User: An arginine sits on a strand of my target, UPF0125 protein HAPS_0712 from Gammaproteobacteria, with a glutamate two places along and tyrosines elsewhere in the site. How does my nanobody meet this surface?

Target, possibly one domain of the protein: MVSDTQKIVVEVIYAYPEKYFYKKMELDNPLSIQNVILQSGVLQKHTEIDLRENKVGVFSRPAKLTDMVENGDRIEIYRPLIADPKEIRRKRAEEQKK

Starting nanobody: DVQLVESGGGLVQAGGSLGLSCAASGTSISSGFAGWYRQAPGKQREMVATSFTADRTSYADSAKGRFTISRDNAKNTVYLQMNSLKPEDTAVYYCNYLRLGAYSGDGNYWGQGTQVTVSS

Predicted starting complex, target first:
């Protein structure tokens, strides 16, 4: 494989109450969002994250785990909905009032 | 309703300076990340600077040493001081606020943007 000297700089952010995970990563090649999340170490540090449940986005837009990252992307892992039954019940009530 | 309103953009010659402001309403910026992103025509949006809740910051390599992000929590406002501007800094600059504990993109807010144009 020919060496690729271009670098792709991405960020991984997991923002939860009062704390956060943040990692700036420099990649030699494009990776899928899932692979960036795996390489970041966030899942090992925060075992409550389940990528089937947590919503993931790039710049506020929903994103698929299979999407390839681009230079400058900020991958956003959001708080799991099922971690607090009272908040789930409250959110469902708010959605119904729409 | 949460609103973020950018101001301070304009036309400036290369080597010049501009200060951007982002006034937030409907939320307190002390409870999350506040930052600046930019998008030039035909290019992807990119991070310029981010201020975390503990006065920790991150800058794009292109901005380090030239740009400074700061907050005034009492005024609910985040700032970007841009010095030594280059034509490649020409872009629409967007304010971003990500609330800690958000469940989805609903807690991730963006302003409408302010145009910065740097002439050579």
């Amino acid at each position: 494989m020919v060496s690729d000297t271009q670098k792709i700089v991405v960020e991984v952010i997991y923002a939860y109450p009062e704390k956060y995970f943040y990692k700036k990563m420099e990649l030699d090649n494009p990776l899928s969002i899932q692979n960036v999340i795996l390489q970041s170490g966030v899942l090992q540090k925060h075992t409550e994250i389940d990528l089937r449940e947590n919503k993931v986005g790039v710049f506020s837009r929903p994103a698929k785990l299979t999407d390839m990252v681009e230079n400058g992307d900020r991958i956003e892992i959001y708080r799991p909905l099922i971690a607090d039954p009272k908040e789930i019940r409250r959110k469902r009530a708010e959605e119904q009032k729409k | 309703d949460v609103q973020l309103v950018e101001s301070g953009g304009g036309l400036v010659q290369a080597g010049g300076s501009l200060g951007l402001s982002c006034a937030a309403s409907g939320t307190s910026i002390s409870s999350g990340f506040a930052g600046w992103y930019r998008q030039a025509p035909g290019k992807q949006r990119e991070m310029v600077a981010t201020s975390f809740t503990a006065d920790r910051t991150s800058y794009a390599d292109s901005a380090k040493g030239r740009f400074t992000i700061s907050r005034d929590n009492a005024k609910n406002t985040v700032y970007l001081q841009m010095n030594s501007l280059k034509p490649e800094d020409t872009a629409v600059y967007y304010c971003n606020y990500l609330r800690l504990g958000a469940y989805s993109g609903d807690g991730n807010y963006w302003g409408q943007g302010t145009q910065v144009t740097v002439s050579s």

Expert: The structures and binding effects here are inferred by computation, not observed. Numbering runs sequentially along each chain, without an antibody scheme.

The target's arginine, R74, hydrogen-bonds to the binder's Y37 and N96. CDR1 and CDR2 lie against target I13, Y20 and Y22, while CDR3 forms backbone hydrogen bonds with target A15 and R79. This design is the first template, meaning the best so far, against which each candidate is compared.

User: What does Y103L in CDR3 do?

Expert: It ranks about the same, so the template stays. Tyrosine packs against target R79, P80 and L81, and leucine keeps all but P80. The aromatic ring appears dispensable.

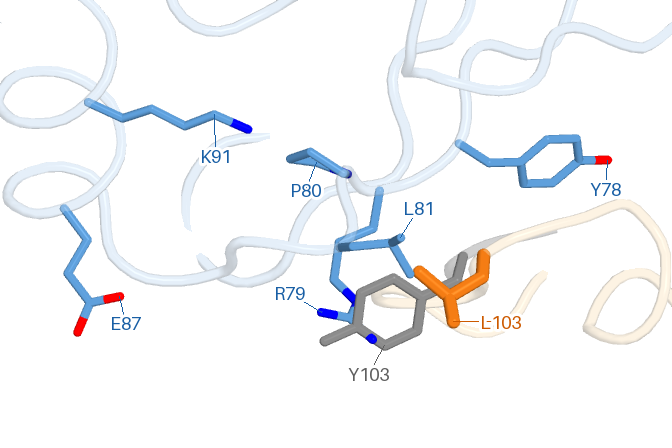
Y103L beside target R79, P80 and L81, with the old side chain gray, the new one orange and target residues blue. Each close-up shows one of several predicted models, with close polar atoms joined by dashes; a bond that most other predictions lack is treated as absent in the text.

User: And G105S, in the same loop?

Expert: Predicted binding is essentially unchanged, and glycine stays. It only grazes target S60 and Y78, whereas serine rests against S60. A small side chain seems to fit without adding much.

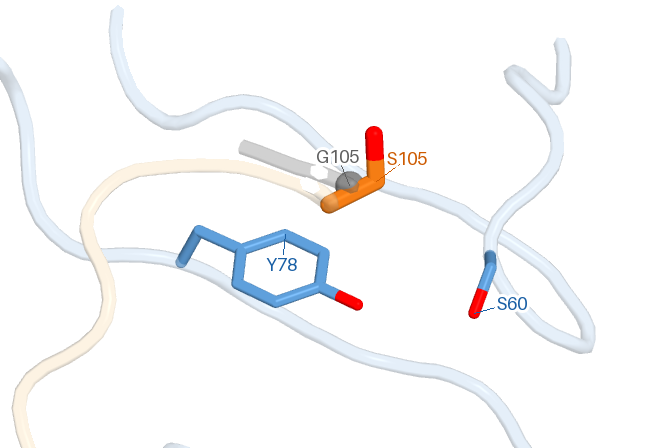
G105S with target S60 and Y78.

User: What about F33Y in CDR1 with S58G in CDR2?

Expert: That candidate ranks far worse. In the template, F33 packs against target I13 and Y20, and S58 against target Y22, but the pair leaves no reliable pose. A hydroxyl may suit that hydrophobic patch poorly, or glycine may loosen CDR2; the two effects cannot be separated.

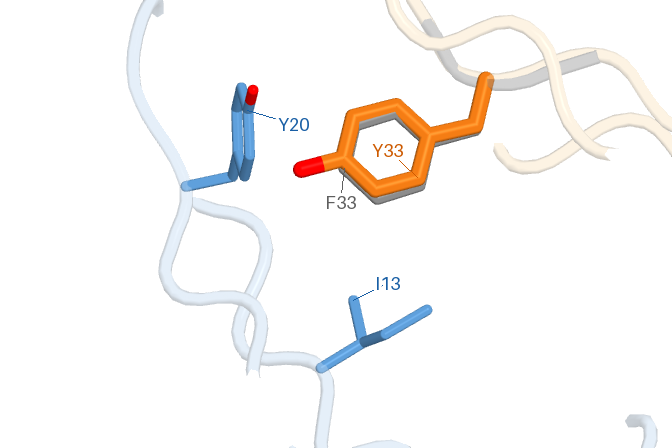
F33Y, overlaid on the template's pose, with target I13 and Y20.

User: How does G105F fare?

Expert: It is a predicted loss, and the model cannot place the binder with confidence. Since serine is tolerated, the space by target S60 and Y78 is probably too tight for a ring.

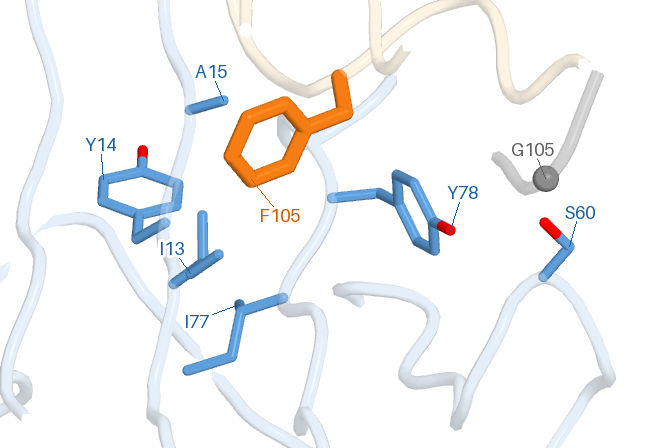
G105F, overlaid on the template's pose, near target A15, S60 and Y78.

User: Suppose A54D in CDR2 comes with Y103T.

Expert: Predicted binding is stronger, and both substitutions enter the template. A54 has no consistent partner, but aspartate packs against target Y20 and hydrogen-bonds to it, as suits a carboxylate near a tyrosine hydroxyl. T103 keeps target R79 and L81 while giving up P80, and the binder's G101 gains a backbone hydrogen bond to R79. Either substitution, or both, could be responsible.

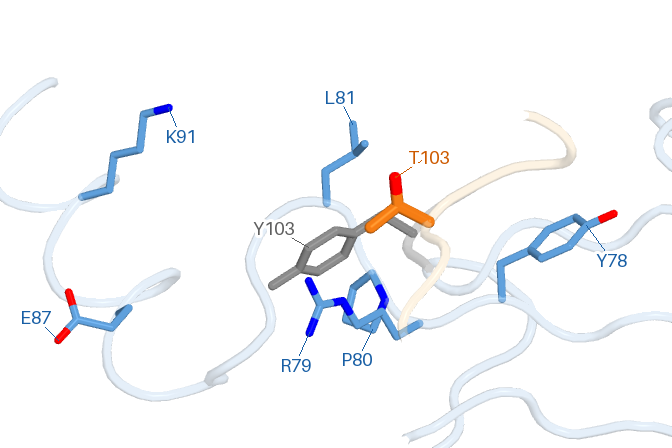
Y103T beside target R79, P80 and L81.

User: What happens with R56M in CDR2 and S104R in CDR3?

Expert: The pair ranks worse, with no dependable pose. Methionine cannot reproduce R56's hydrogen bond to target Y20. S104 only brushes target Y78, and an arginine there might be crowded or repelled by target K55. Neither can be singled out.

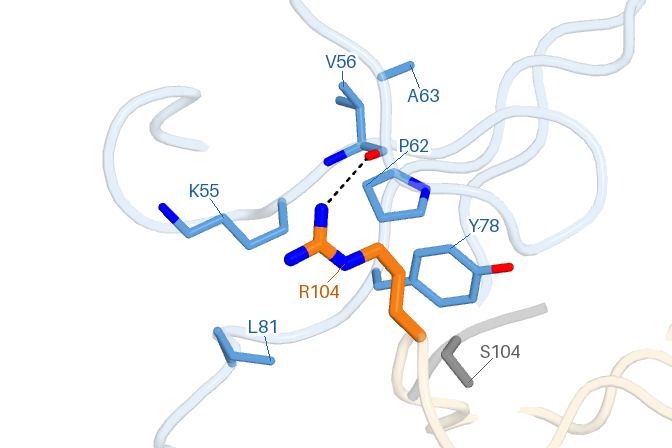
S104R near target K55, Y78 and L81.

User: And F52L in CDR2 with N96Q in CDR3?

Expert: Predicted binding is weaker. Leucine still lies against target Y20 and Y22, and glutamine still hydrogen-bonds to target R74, but the binder's Y37 stops packing on that arginine. The longer amide may disturb the arrangement, or leucine may cover the tyrosines less well than a ring does.

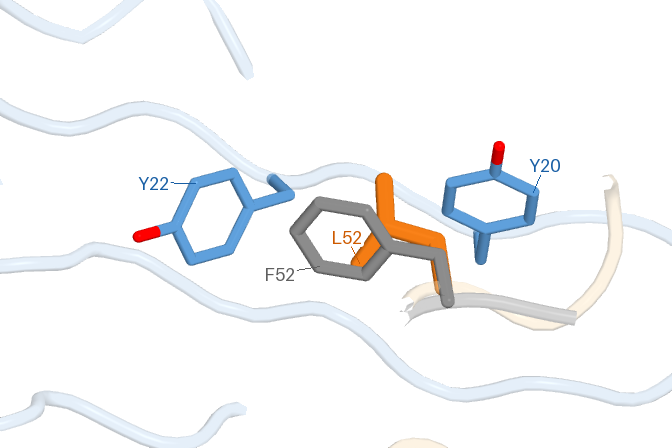
F52L against target Y20 and Y22.

User: What does G101A do in CDR3?

Expert: It ranks worse. Glycine makes backbone hydrogen bonds to target A15 and R79, and alanine retains only the one to R79. The added methyl probably hinders the close approach or backbone shape needed to pair with A15.

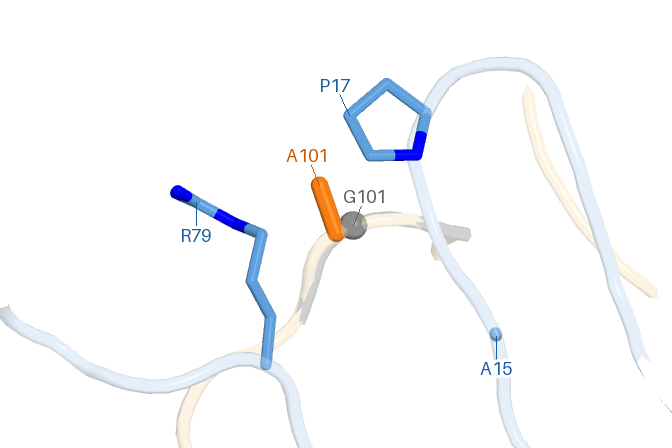
G101A with target A15, P17 and R79.

User: How about T103P?

Expert: The predicted loss is large. Threonine packs against target R79 and L81, while the proline candidate has no trustworthy pose. Tyrosine, leucine and threonine are all accommodated, so the likely problem is proline's constrained backbone, right beside the hydrogen bond from binder A102 to R79.

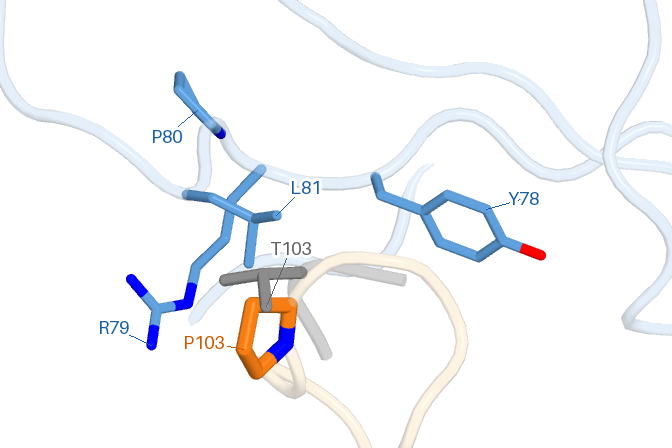
T103P beside target Y78, R79 and L81.

User: What about R56L?

Expert: This candidate ranks far worse and cannot be placed reliably. Leucine has no polar group to replace arginine's hydrogen bond to target Y20. Together with the earlier methionine candidate, this suggests the position needs a long polar side chain.

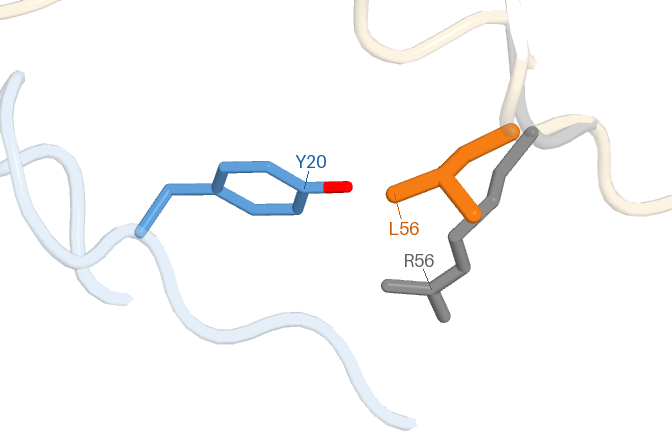
R56L, overlaid on the template's pose, with target Y20.

User: And F33L in CDR1?

Expert: It brings a predicted gain and joins the template. Leucine packs against target I13 and Y20 just as phenylalanine does, so the contacts alone do not explain it. A smaller, more flexible hydrophobic group may simply fit better.

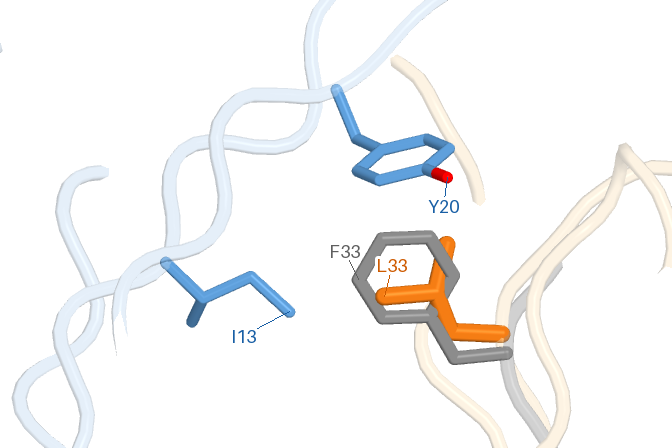
F33L against target I13 and Y20.

User: How does A102Y in CDR3 compare?

Expert: Predicted binding is much weaker, and no convincing pose emerges. Alanine sits against target Y78 while its backbone pairs with that of target R79. A large ring probably cannot fit without pushing those backbones apart.

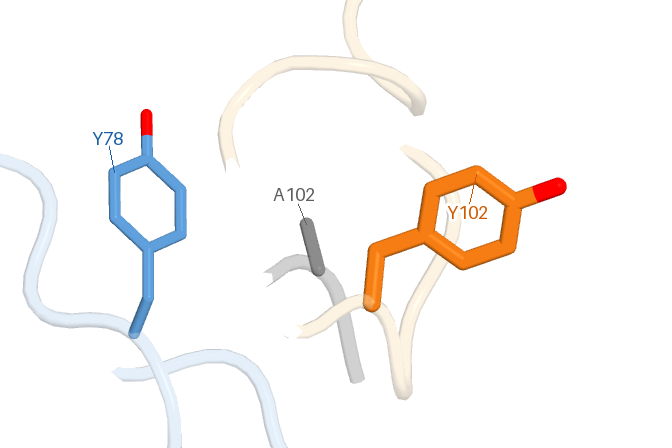
A102Y with target Y78.

User: What if CDR3 takes both N96E and L100Y?

Expert: Together they rank far worse. Glutamate turns the hydrogen bond with target R74 into a salt bridge, but brings its negative charge close to target E76. At binder position 100, tyrosine keeps target A15 and K19 and trades E18 for Y20.

Neighbours suffer too: binder L98 loses target A15, binder A102 stops packing on target Y78, and binder N108 loses its hydrogen bond to R74. Repulsion, bulk or both may be shifting the loop.

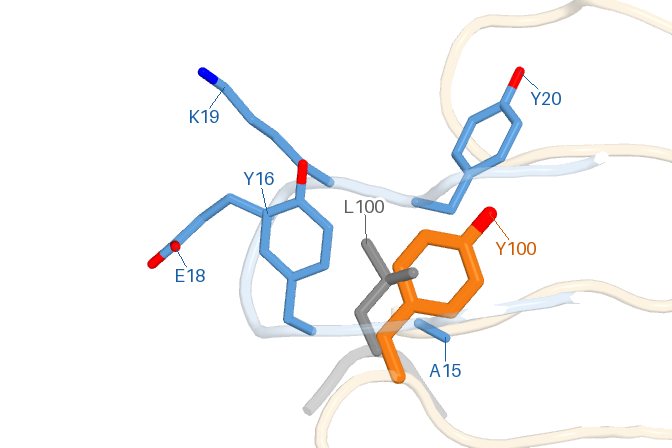
L100Y among target A15, E18, K19 and Y20.

User: What does S104P do?

Expert: It ranks far better and is carried into the template. Serine only skims target K55 and Y78, whereas proline packs against both and against L81. The binder's G101 also gains a backbone hydrogen bond with target Y16. The ring plausibly fills a hydrophobic gap while holding CDR3 in a shape suited to pairing.

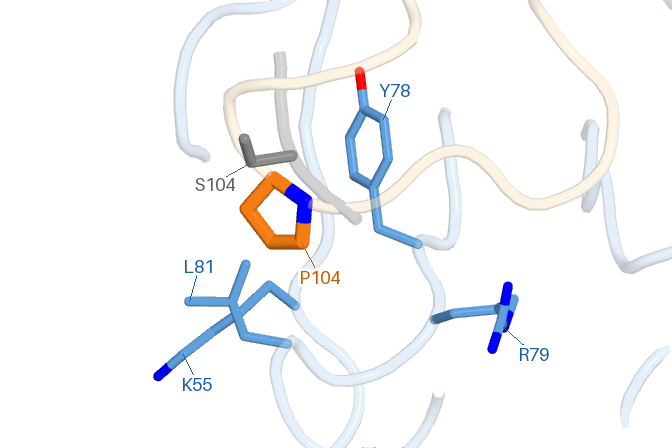
S104P with target K55, Y78 and L81.

User: And N108H in CDR3?

Expert: That is a large predicted loss. Asparagine hydrogen-bonds to target S60, R74, E76 and Y78. Histidine packs on S60 and keeps those bonds except the one to E76. Elsewhere, binder Q44 stops packing on target E70, and binder L98 on target I13. The compact amide seems to fit this polar cluster in a way the larger ring cannot.

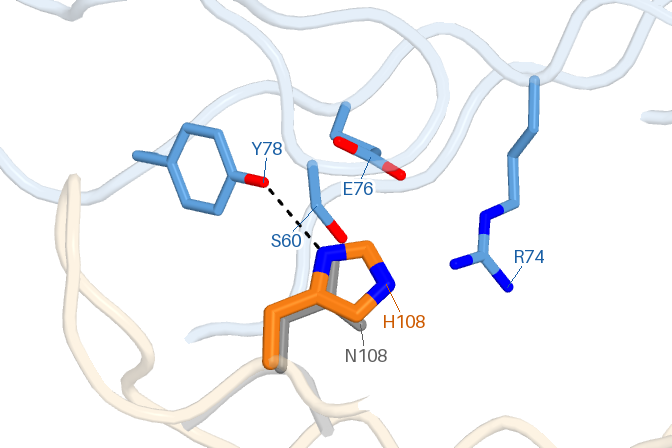
N108H among target S60, R74, E76 and Y78.

User: How does F52W in CDR2 fare?

Expert: Predicted binding is weaker, so phenylalanine stays. Tryptophan still packs on target Y20 and Y22, and binder L100 now reaches Y20. However, binder D54 loses both its hydrogen bond and its packing with Y20, and binder S58 loses Y22. The wider ring appears to displace its neighbours.

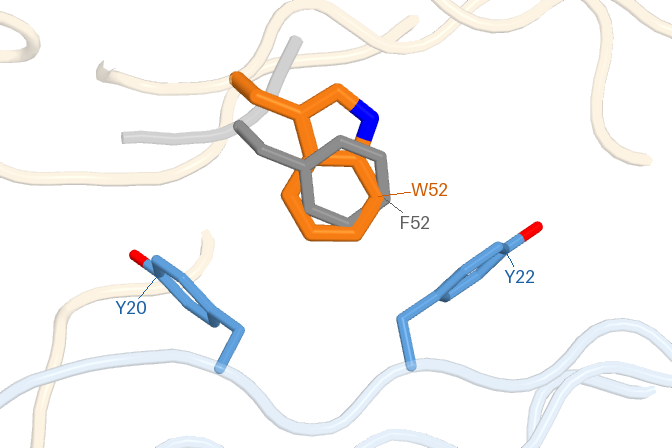
F52W against target Y20 and Y22.

User: Which design is best overall?

Expert: The one carrying F33L, A54D, Y103T and S104P. It ranks far better than the start, and its interface is predicted with confidence.

Its sequence: DVQLVESGGGLVQAGGSLGLSCAASGTSISSGLAGWYRQAPGKQREMVATSFTDDRTSYADSAKGRFTISRDNAKNTVYLQMNSLKPEDTAVYYCNYLRLGATPGDGNYWGQGTQVTVSS

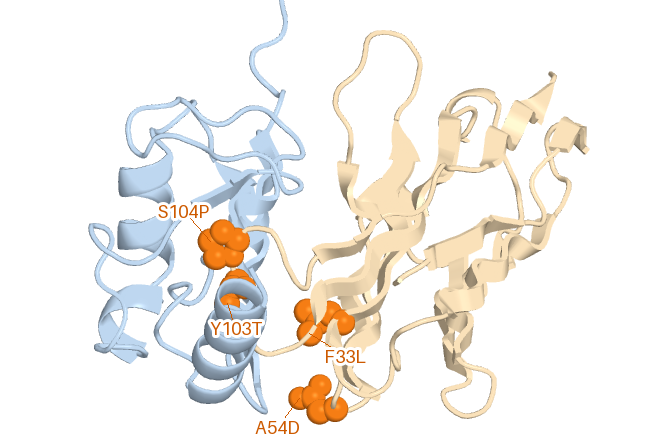
The final complex, with the target pale blue, the binder pale orange and side chains that differ from the start as orange spheres.

User: So what does this target want from a binder?

Expert: The predictions favor a CDR3 that lies close enough to pair with the backbone of target A15, Y16 and R79. In the binder, that means glycine at 101, alanine at 102 and a small residue at 105. Position 103 accepts varied side chains, though not proline, while 104 prefers proline, set against target K55, Y78 and L81.

Around target I13, Y20 and Y22, they favor moderately sized hydrophobic groups, with leucine at binder position 33 and phenylalanine at 52. Polar partners for Y20 complete that patch: R56, and D54, whose benefit appears only in combination.

For the cluster around target R74 and E76, they favor compact, neutral amides at binder positions 96 and 108, although the evidence at 96 comes only from paired substitutions. Framework residues Y37, Q44 and W110 add contacts with target R74, E70, F59 and S60, but remain untested.

The things to avoid are extra bulk at binder positions 52, 101, 102, 105 and 108, a hydrophobic replacement for R56, and possibly a negative charge beside target E76.